Editing a nanobody against a bacterial nuclease

The target is a putative pre-16S rRNA nuclease from Bacteria.

Target sequence: MSVETERTYLGIDYGSRRIGVAKSDPTGLIASALTTLEVRSWRQAIGRLRELIAEYAPRGVVVGYPLHASGEPSAKCEEVEHFIGKLSEVYDGPVYRMDERYSSEEAQQVIHAHGKKAGRDKKRIDRLAAVIILQRFLDERRQS

Starting nanobody, numbered sequentially: EVQLVESGGGLVQAGGSLRLSCVASGITISGRLLAWYRQPPGNERDWVATILGGDLFYADSVKGRFTVSRDNAKNTLYLQMNSLEPEDTATYYCWDLATKIWGQGTLVTVSS

A model of the two together, with the target as the first chain:
Amino acid sequence: MSVETERTYLGIDYGSRRIGVAKSDPTGLIASALTTLEVRSWRQAIGRLRELIAEYAPRGVVVGYPLHASGEPSAKCEEVEHFIGKLSEVYDGPVYRMDERYSSEEAQQVIHAHGKKAGRDKKRIDRLAAVIILQRFLDERRQS
Amino acid sequence: EVQLVESGGGLVQAGGSLRLSCVASGITISGRLLAWYRQPPGNERDWVATILGGDLFYADSVKGRFTVSRDNAKNTLYLQMNSLEPEDTATYYCWDLATKIWGQGTLVTVSS
Repeated sequence: MSVETERTYLGIDYGSRRIGVAKSDPTGLIASALTTLEVRSWRQAIGRLRELIAEYAPRGVVVGYPLHASGEPSAKCEEVEHFIGKLSEVYDGPVYRMDERYSSEEAQQVIHAHGKKAGRDKKRIDRLAAVIILQRFLDERRQS
Repeated sequence: EVQLVESGGGLVQAGGSLRLSCVASGITISGRLLAWYRQPPGNERDWVATILGGDLFYADSVKGRFTVSRDNAKNTLYLQMNSLEPEDTATYYCWDLATKIWGQGTLVTVSS
């Protein structure tokens, strides 16, 4: 019996203290917010993500990749690569890097959410970013 | 097939209120990232507000005056606009992230 969750993906907005997580629907069309993980270390981050991976059995994990507008890697890309390396040790499925450079209505939302926003609900900003990252990935695969 | 139809725009005096509606068809709005944008005359389209599940986000220029909400039974997204200012004059659009579809817009004119 084929399980039609084969198109479920997780989307990740990685940060050293908070990780925004999004999930696609089983058909792989719609990204929605799942949770924000508060973590103190990459080891804790990986442990928490193993639990989500076991629960959702995703076809792939999509991680936001913070390139500069020029296309050059930012300083945060090194942290993301370390995280991806560690994630790949505990997850056998594919891990995708999703470019965060696109200037669009999405970018306006993310930029404004990070601007002068008070720090009282940063977790929801992380979830927003994760959903945008994942939705862009889903769009690109549909258009292939 | 997927359509977003805005309504509720009109002429209102400064300090007044309006409620905009965005009725969706071809999609179910529950759980989706939906947003309001506005385009002032002769200007670019600017983000106004977003709803994502239980999370609400607002541009600084409208925070405290505008409230986004939805009615899942009516498949409708709302924008309640209070304490309107002439700077709020624009065509207001709703937008769905997943489909990238825009509504046709509804014009709001705020007179001084």

All structures and binding outcomes here are computed predictions, and none has been measured experimentally.

1. What do G31Y and L52M do to the starting binder? Its Gly31, in CDR1, grazes target Ser32, while Leu52, in CDR2, rests against target Ala33, Leu128 and Val131. Prediction: binding is stronger, and this candidate becomes the baseline. Tyr31 still only grazes Ser32. Met52 keeps the leucine's partners and adds target Arg127, perhaps because its flexible, unbranched chain reaches farther.

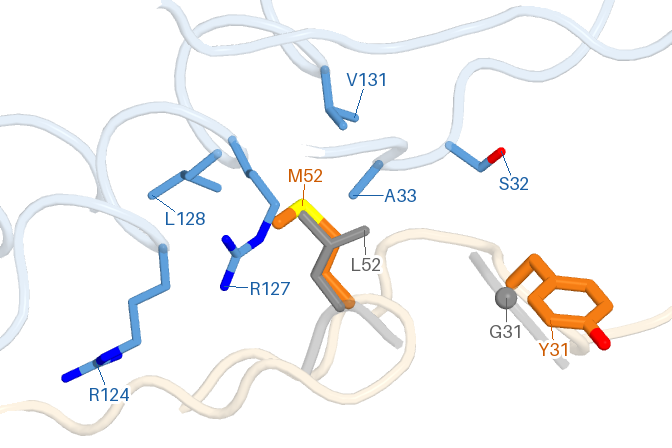
L52M and G31Y near target Ser32, Ala33, Arg127, Leu128 and Val131, with old side chains gray, new ones orange and target residues blue. The close-ups each come from a single predicted structure, whose polar contacts are dashed; the description keeps to bonds found in a majority of the models.

2. What if M52L restores the leucine while Tyr31 stays? Binder Met52 lies against target Ala33, Arg127, Leu128 and Val131. Prediction: affinity decreases, so Met52 is retained. Leucine loses the Arg127 contact, although binder Phe57 gains one with target Ile125. This single edit shows that the predictions prefer methionine to leucine here, possibly for that extra reach.

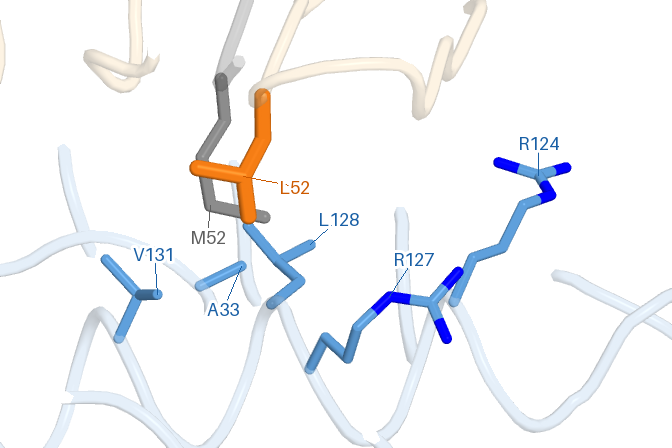
M52L beside target Ala33, Arg127, Leu128 and Val131.

3. How do D55Y, F57Y and A98L fare together? In CDR2, Asp55 meets target Arg124 and forms a salt bridge with Arg127, while Phe57 lies against target Arg124 and Leu128. Ala98, in CDR3, brushes target Leu29, Ile30, Gln135 and Asp139. Prediction: the candidate underperforms in silico and is set aside. It has no dependable placement from which to read contacts. Losing the negative charge is a plausible cause, but the edits cannot be separated.

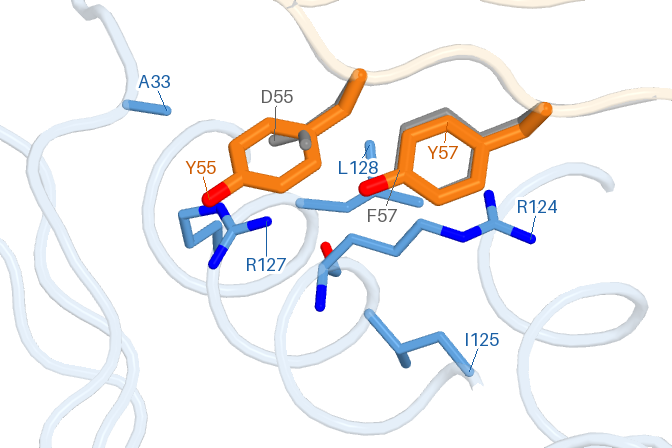
F57Y and D55Y laid onto the baseline's pose, near target Arg124, Ile125, Arg127 and Leu128.

4. What does D55L do alone? It puts a hydrocarbon of similar size in place of the binder aspartate that sits by target Arg124 and pairs with Arg127. Prediction: binding is much weaker, and Asp55 stays. The binder's position becomes uncertain. Leucine can neither offset a positive charge nor accept hydrogen bonds, which suggests that this arginine-rich spot needs the carboxylate.

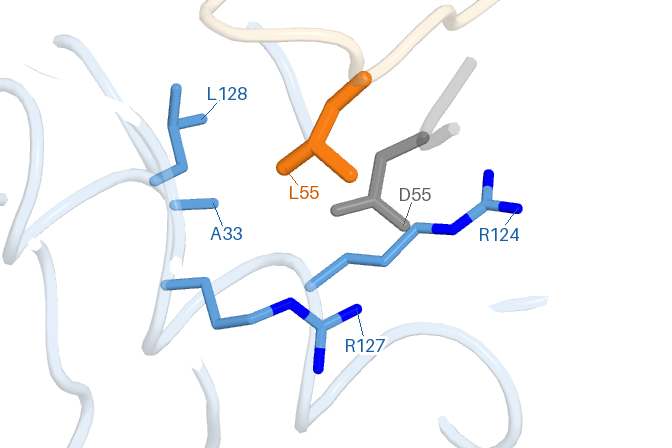
D55L near target Arg124, Arg127 and Leu128.

5. Where does the combination R32I, F57E and W95R lead? Binder Arg32 skims target Ile30, Phe57 leans on target Arg124 and Leu128, and Trp95, in CDR3, lies against target Glu105. Prediction: the set is strongly deleterious, leaving the baseline unchanged. No reliable arrangement emerges. Glu57 and Arg95 might have paired with opposite charges on the target, but they replace broad aromatic surfaces, whose packing may matter more.

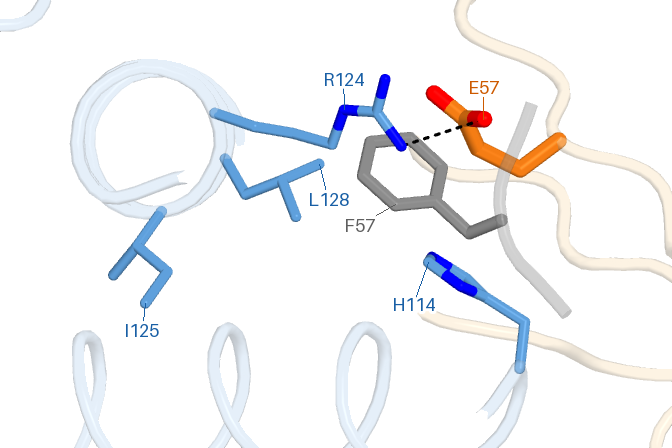
F57E near target Arg124, Ile125 and Leu128.

6. And what of Y31H, F57L and W95K? Binder Tyr31 has only a glancing contact with target Ser32, whereas Phe57 covers target Arg124 and Leu128, and Trp95 covers Glu105. Prediction: affinity decreases sharply, and the baseline stands. The complex is too uncertain to interpret. Leucine keeps position 57 hydrophobic, yet the same two aromatic side chains are gone again, hinting that at least one is needed.

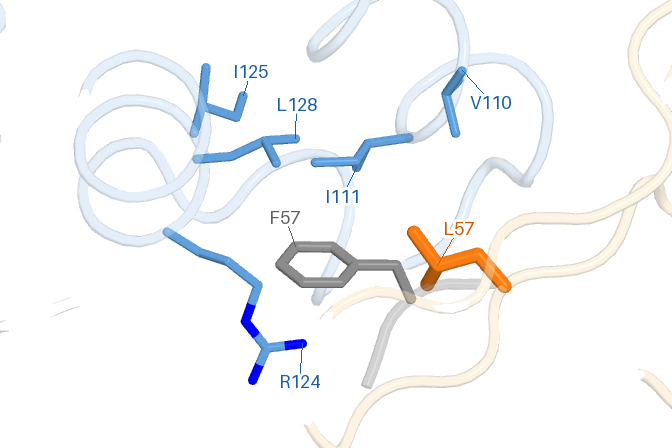
F57L near target Val110, Arg124, Ile125 and Leu128.

7. What follows from R32L, D55R and L56V? Binder Arg32 grazes target Ile30, Asp55 bridges to target Arg127, and the backbone of Leu56 hydrogen-bonds to target Arg124. Prediction: binding is weaker, so these edits are dropped. The binder docks differently, with Arg55 forming salt bridges to target Asp99 and Glu140, while Leu32 and Val56 find no lasting partner. The reversed charge may be repelled by the arginines, and the new salt bridges evidently do not compensate for the changes.

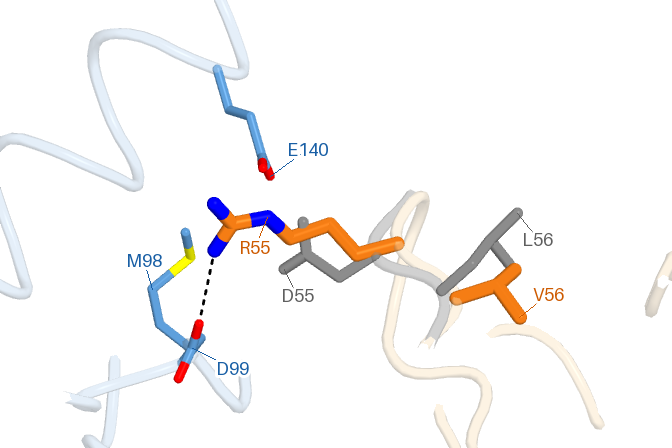
D55R and L56V near target Met98, Asp99 and Glu140, with the baseline binder laid onto the candidate's pose.

8. What happens when Y31G returns glycine to CDR1? The binder's Tyr31 makes only marginal contact with target Ser32. Prediction: this candidate outperforms the baseline in silico and replaces it. Gly31 also just brushes Ser32, and binder Arg45 loses a backbone hydrogen bond to target Gln108, so the contacts do not explain the gain. Glycine's backbone freedom may suit the loop. The first candidate's advantage therefore appears to have come from Met52.

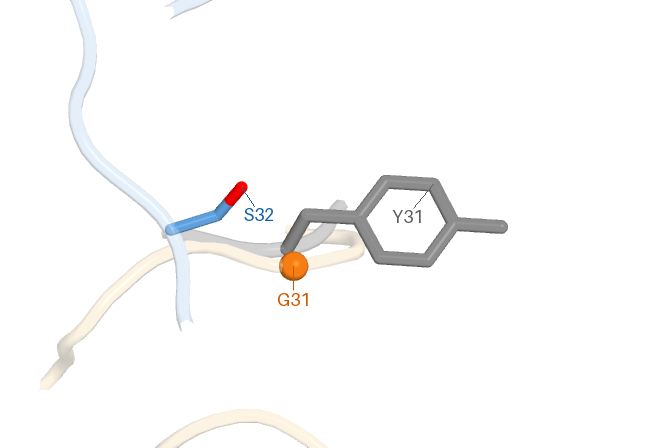
Y31G beside target Ser32.

9. How does the binder respond to S30D, M52N and T99S? Its Ser30 and Thr99 have no persistent partner on the target, while Met52 sits against target Ala33, Arg127, Leu128 and Val131. Prediction: affinity increases, and all three edits enter the baseline. Asp30 and Ser99 still make no regular contact, and the shorter, polar Asn52 only skims the methionine's partners. The contacts offer no explanation and no single edit can be credited, but close packing at 52 seems dispensable.

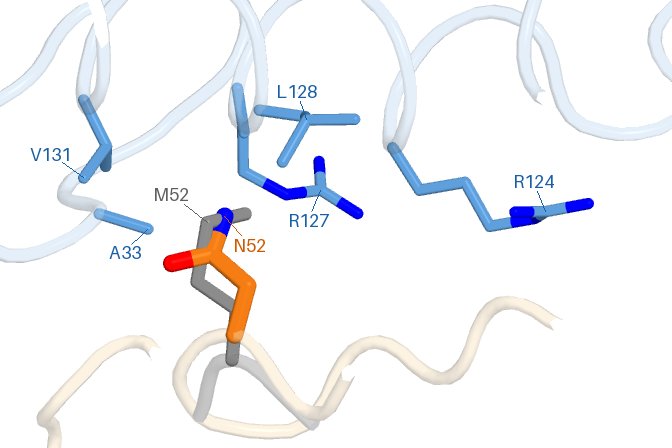
M52N near target Ala33, Arg127, Leu128 and Val131.

10. What comes of G31E, N52D and S99A? Binder Gly31 grazes target Ser32, Asn52 lightly meets target Ala33, Arg127, Leu128 and Val131, and Ser99 has no regular partner. Prediction: the edits are highly deleterious and are discarded. The binder cannot be placed reliably. Despite nearby Arg127, a charge at 52 may be costly against mostly nonpolar neighbours, though losing Gly31 could equally be responsible.

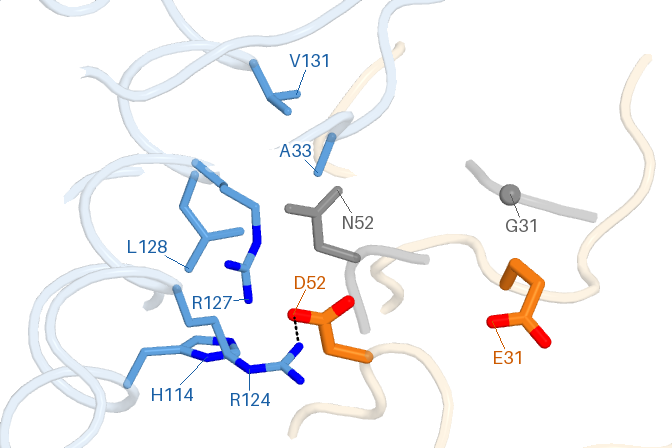
N52D and G31E, with target Ala33, Arg127, Leu128 and Val131.

11. What is the effect of G31D, L97M and A98S? Binder Gly31 brushes target Ser32, and Leu97 rests on target Ile132 and Gln135. Ala98 meets target Ile30 and hydrogen-bonds through its backbone to Arg142. Prediction: binding is far weaker, and the baseline is kept. Asp31 still brushes Ser32, Met97 adds target Val131, and Ser98 keeps the backbone bond but trades Ile30 for Gln135. These modest shifts hardly explain the drop, although losing the glycine or the nonpolar Ile30 contact may contribute.

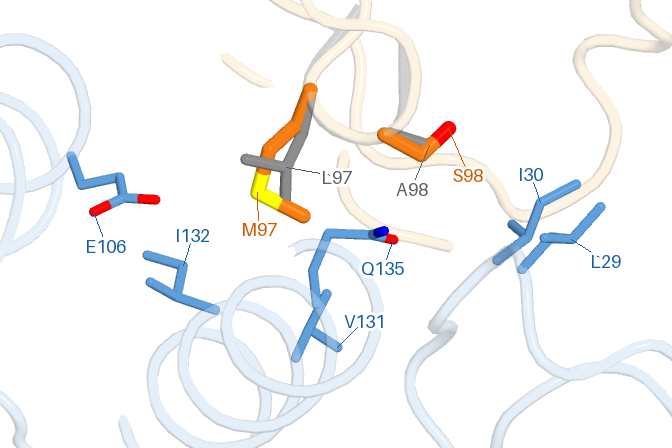
A98S and L97M near target Ile30, Val131, Ile132 and Gln135.

12. What if G31I, L33V and F57P are combined? Binder Gly31 skims target Ser32, and Leu33 lies against target Leu128 and Val131. Phe57 now spans target Ala113, Arg124, Ile125 and Leu128. Prediction: the candidate underperforms badly in silico and goes no further. Its docking is unresolved. Valine and proline both offer less surface to the hydrophobic patch around Leu128, and proline may also distort the backbone.

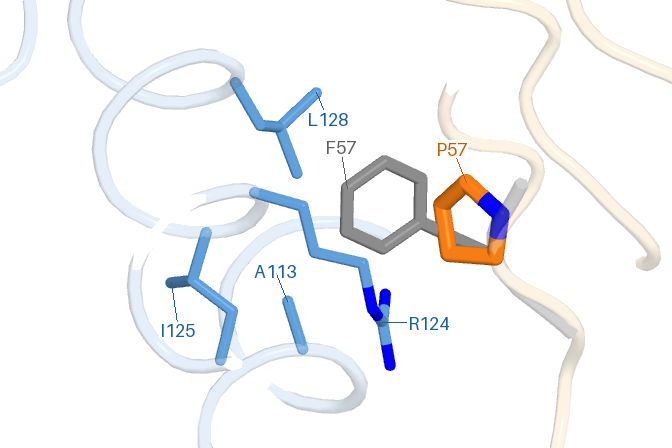
F57P laid onto the baseline's pose, near target Ala113, Arg124, Ile125 and Leu128.

13. How do L33W, F57L and A98P compare with the baseline? Binder Leu33 contacts target Leu128 and Val131, Phe57 covers target Ala113, Arg124, Ile125 and Leu128, and Ala98 meets target Ile30 and Arg142. Prediction: affinity decreases greatly, so none is adopted. No trustworthy complex results. Tryptophan may crowd the leucine's space, proline restricts the backbone that bonded to Arg142, and the ring at 57 is lost. Any of these could be responsible.

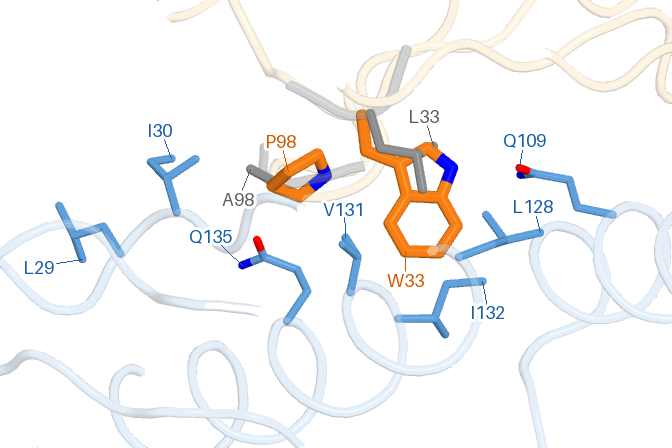
L33W and A98P laid onto the baseline's pose, near target Ile30, Leu128, Val131 and Gln135.

14. What do G31R and T50N bring? Binder Gly31 grazes target Ser32, while Thr50, in CDR2, both nestles against target Gln109 and hydrogen-bonds to it. Prediction: the pair is strongly deleterious, and the baseline holds. The binding geometry is uncertain. Asparagine can also hydrogen-bond, but it lacks threonine's methyl group and places its polar atoms farther out. That mismatch, the bulky arginine or both may account for the loss.

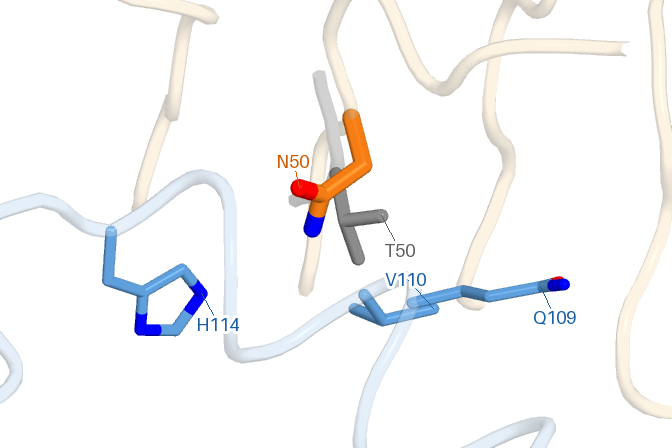
T50N near target Gln109, Val110 and His114.

15. What results from D55Q and L56W? Binder Asp55 touches target Arg124 and pairs with Arg127, and Leu56 makes a backbone hydrogen bond to Arg124. Prediction: binding is much weaker, and neither edit is kept. The binder has no well-defined position. Glutamine is polar but cannot form a salt bridge, which fits the losses in every candidate lacking Asp55, though the large tryptophan may contribute.

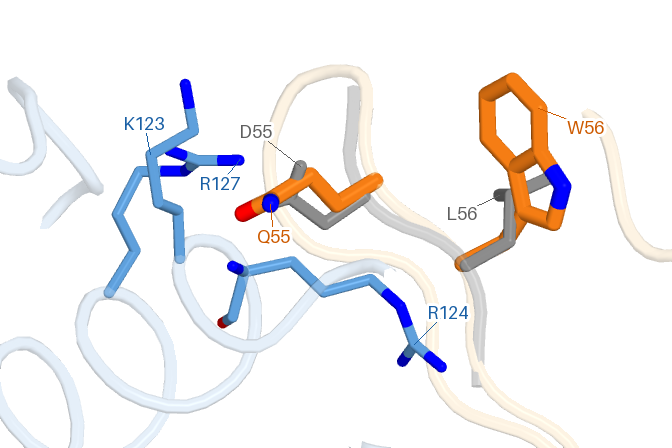
D55Q and L56W laid onto the baseline's pose, near target Lys123, Arg124 and Arg127.

The best design is candidate 9, which differs from the start by S30D, L52N and T99S. Its predicted binding is far stronger, and its interface is modelled with confidence.

Final sequence: EVQLVESGGGLVQAGGSLRLSCVASGITIDGRLLAWYRQPPGNERDWVATINGGDLFYADSVKGRFTVSRDNAKNTLYLQMNSLEPEDTATYYCWDLASKIWGQGTLVTVSS

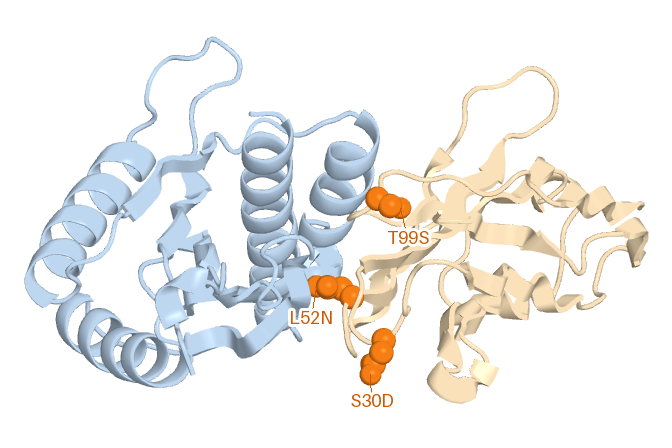
The final complex, with the target pale blue, the binder pale orange and side chains that differ from the start as orange spheres.

What does this target want from a binder? The predictions favor a negative charge at binder position 55, facing target Arg127, with the backbone of Leu56 bonded to target Arg124. They also favor hydrophobic cover around target Leu128 from Leu33 and Phe57, although neither was edited alone.

Along the target helix bearing Glu105, Gln108, Gln109 and His112, the modelled interface relies on aromatic Tyr37, Trp47, Trp95 and Trp102, plus Thr50's hydrogen bond. In CDR3, nonpolar Leu97 meets target Ile132 and Gln135, small Ala98 meets target Ile30 and Arg142, and positive Lys100 pairs with target Asp139. Of these, Tyr37, Trp47, Lys100 and Trp102 were never varied.

At the binder's margins, the predictions favor glycine at 31 and either methionine or, alongside Asp30 and Ser99, asparagine at 52. They argue against neutralizing or reversing Asp55 and, less directly, against trading aromatic interface residues for charged or smaller ones.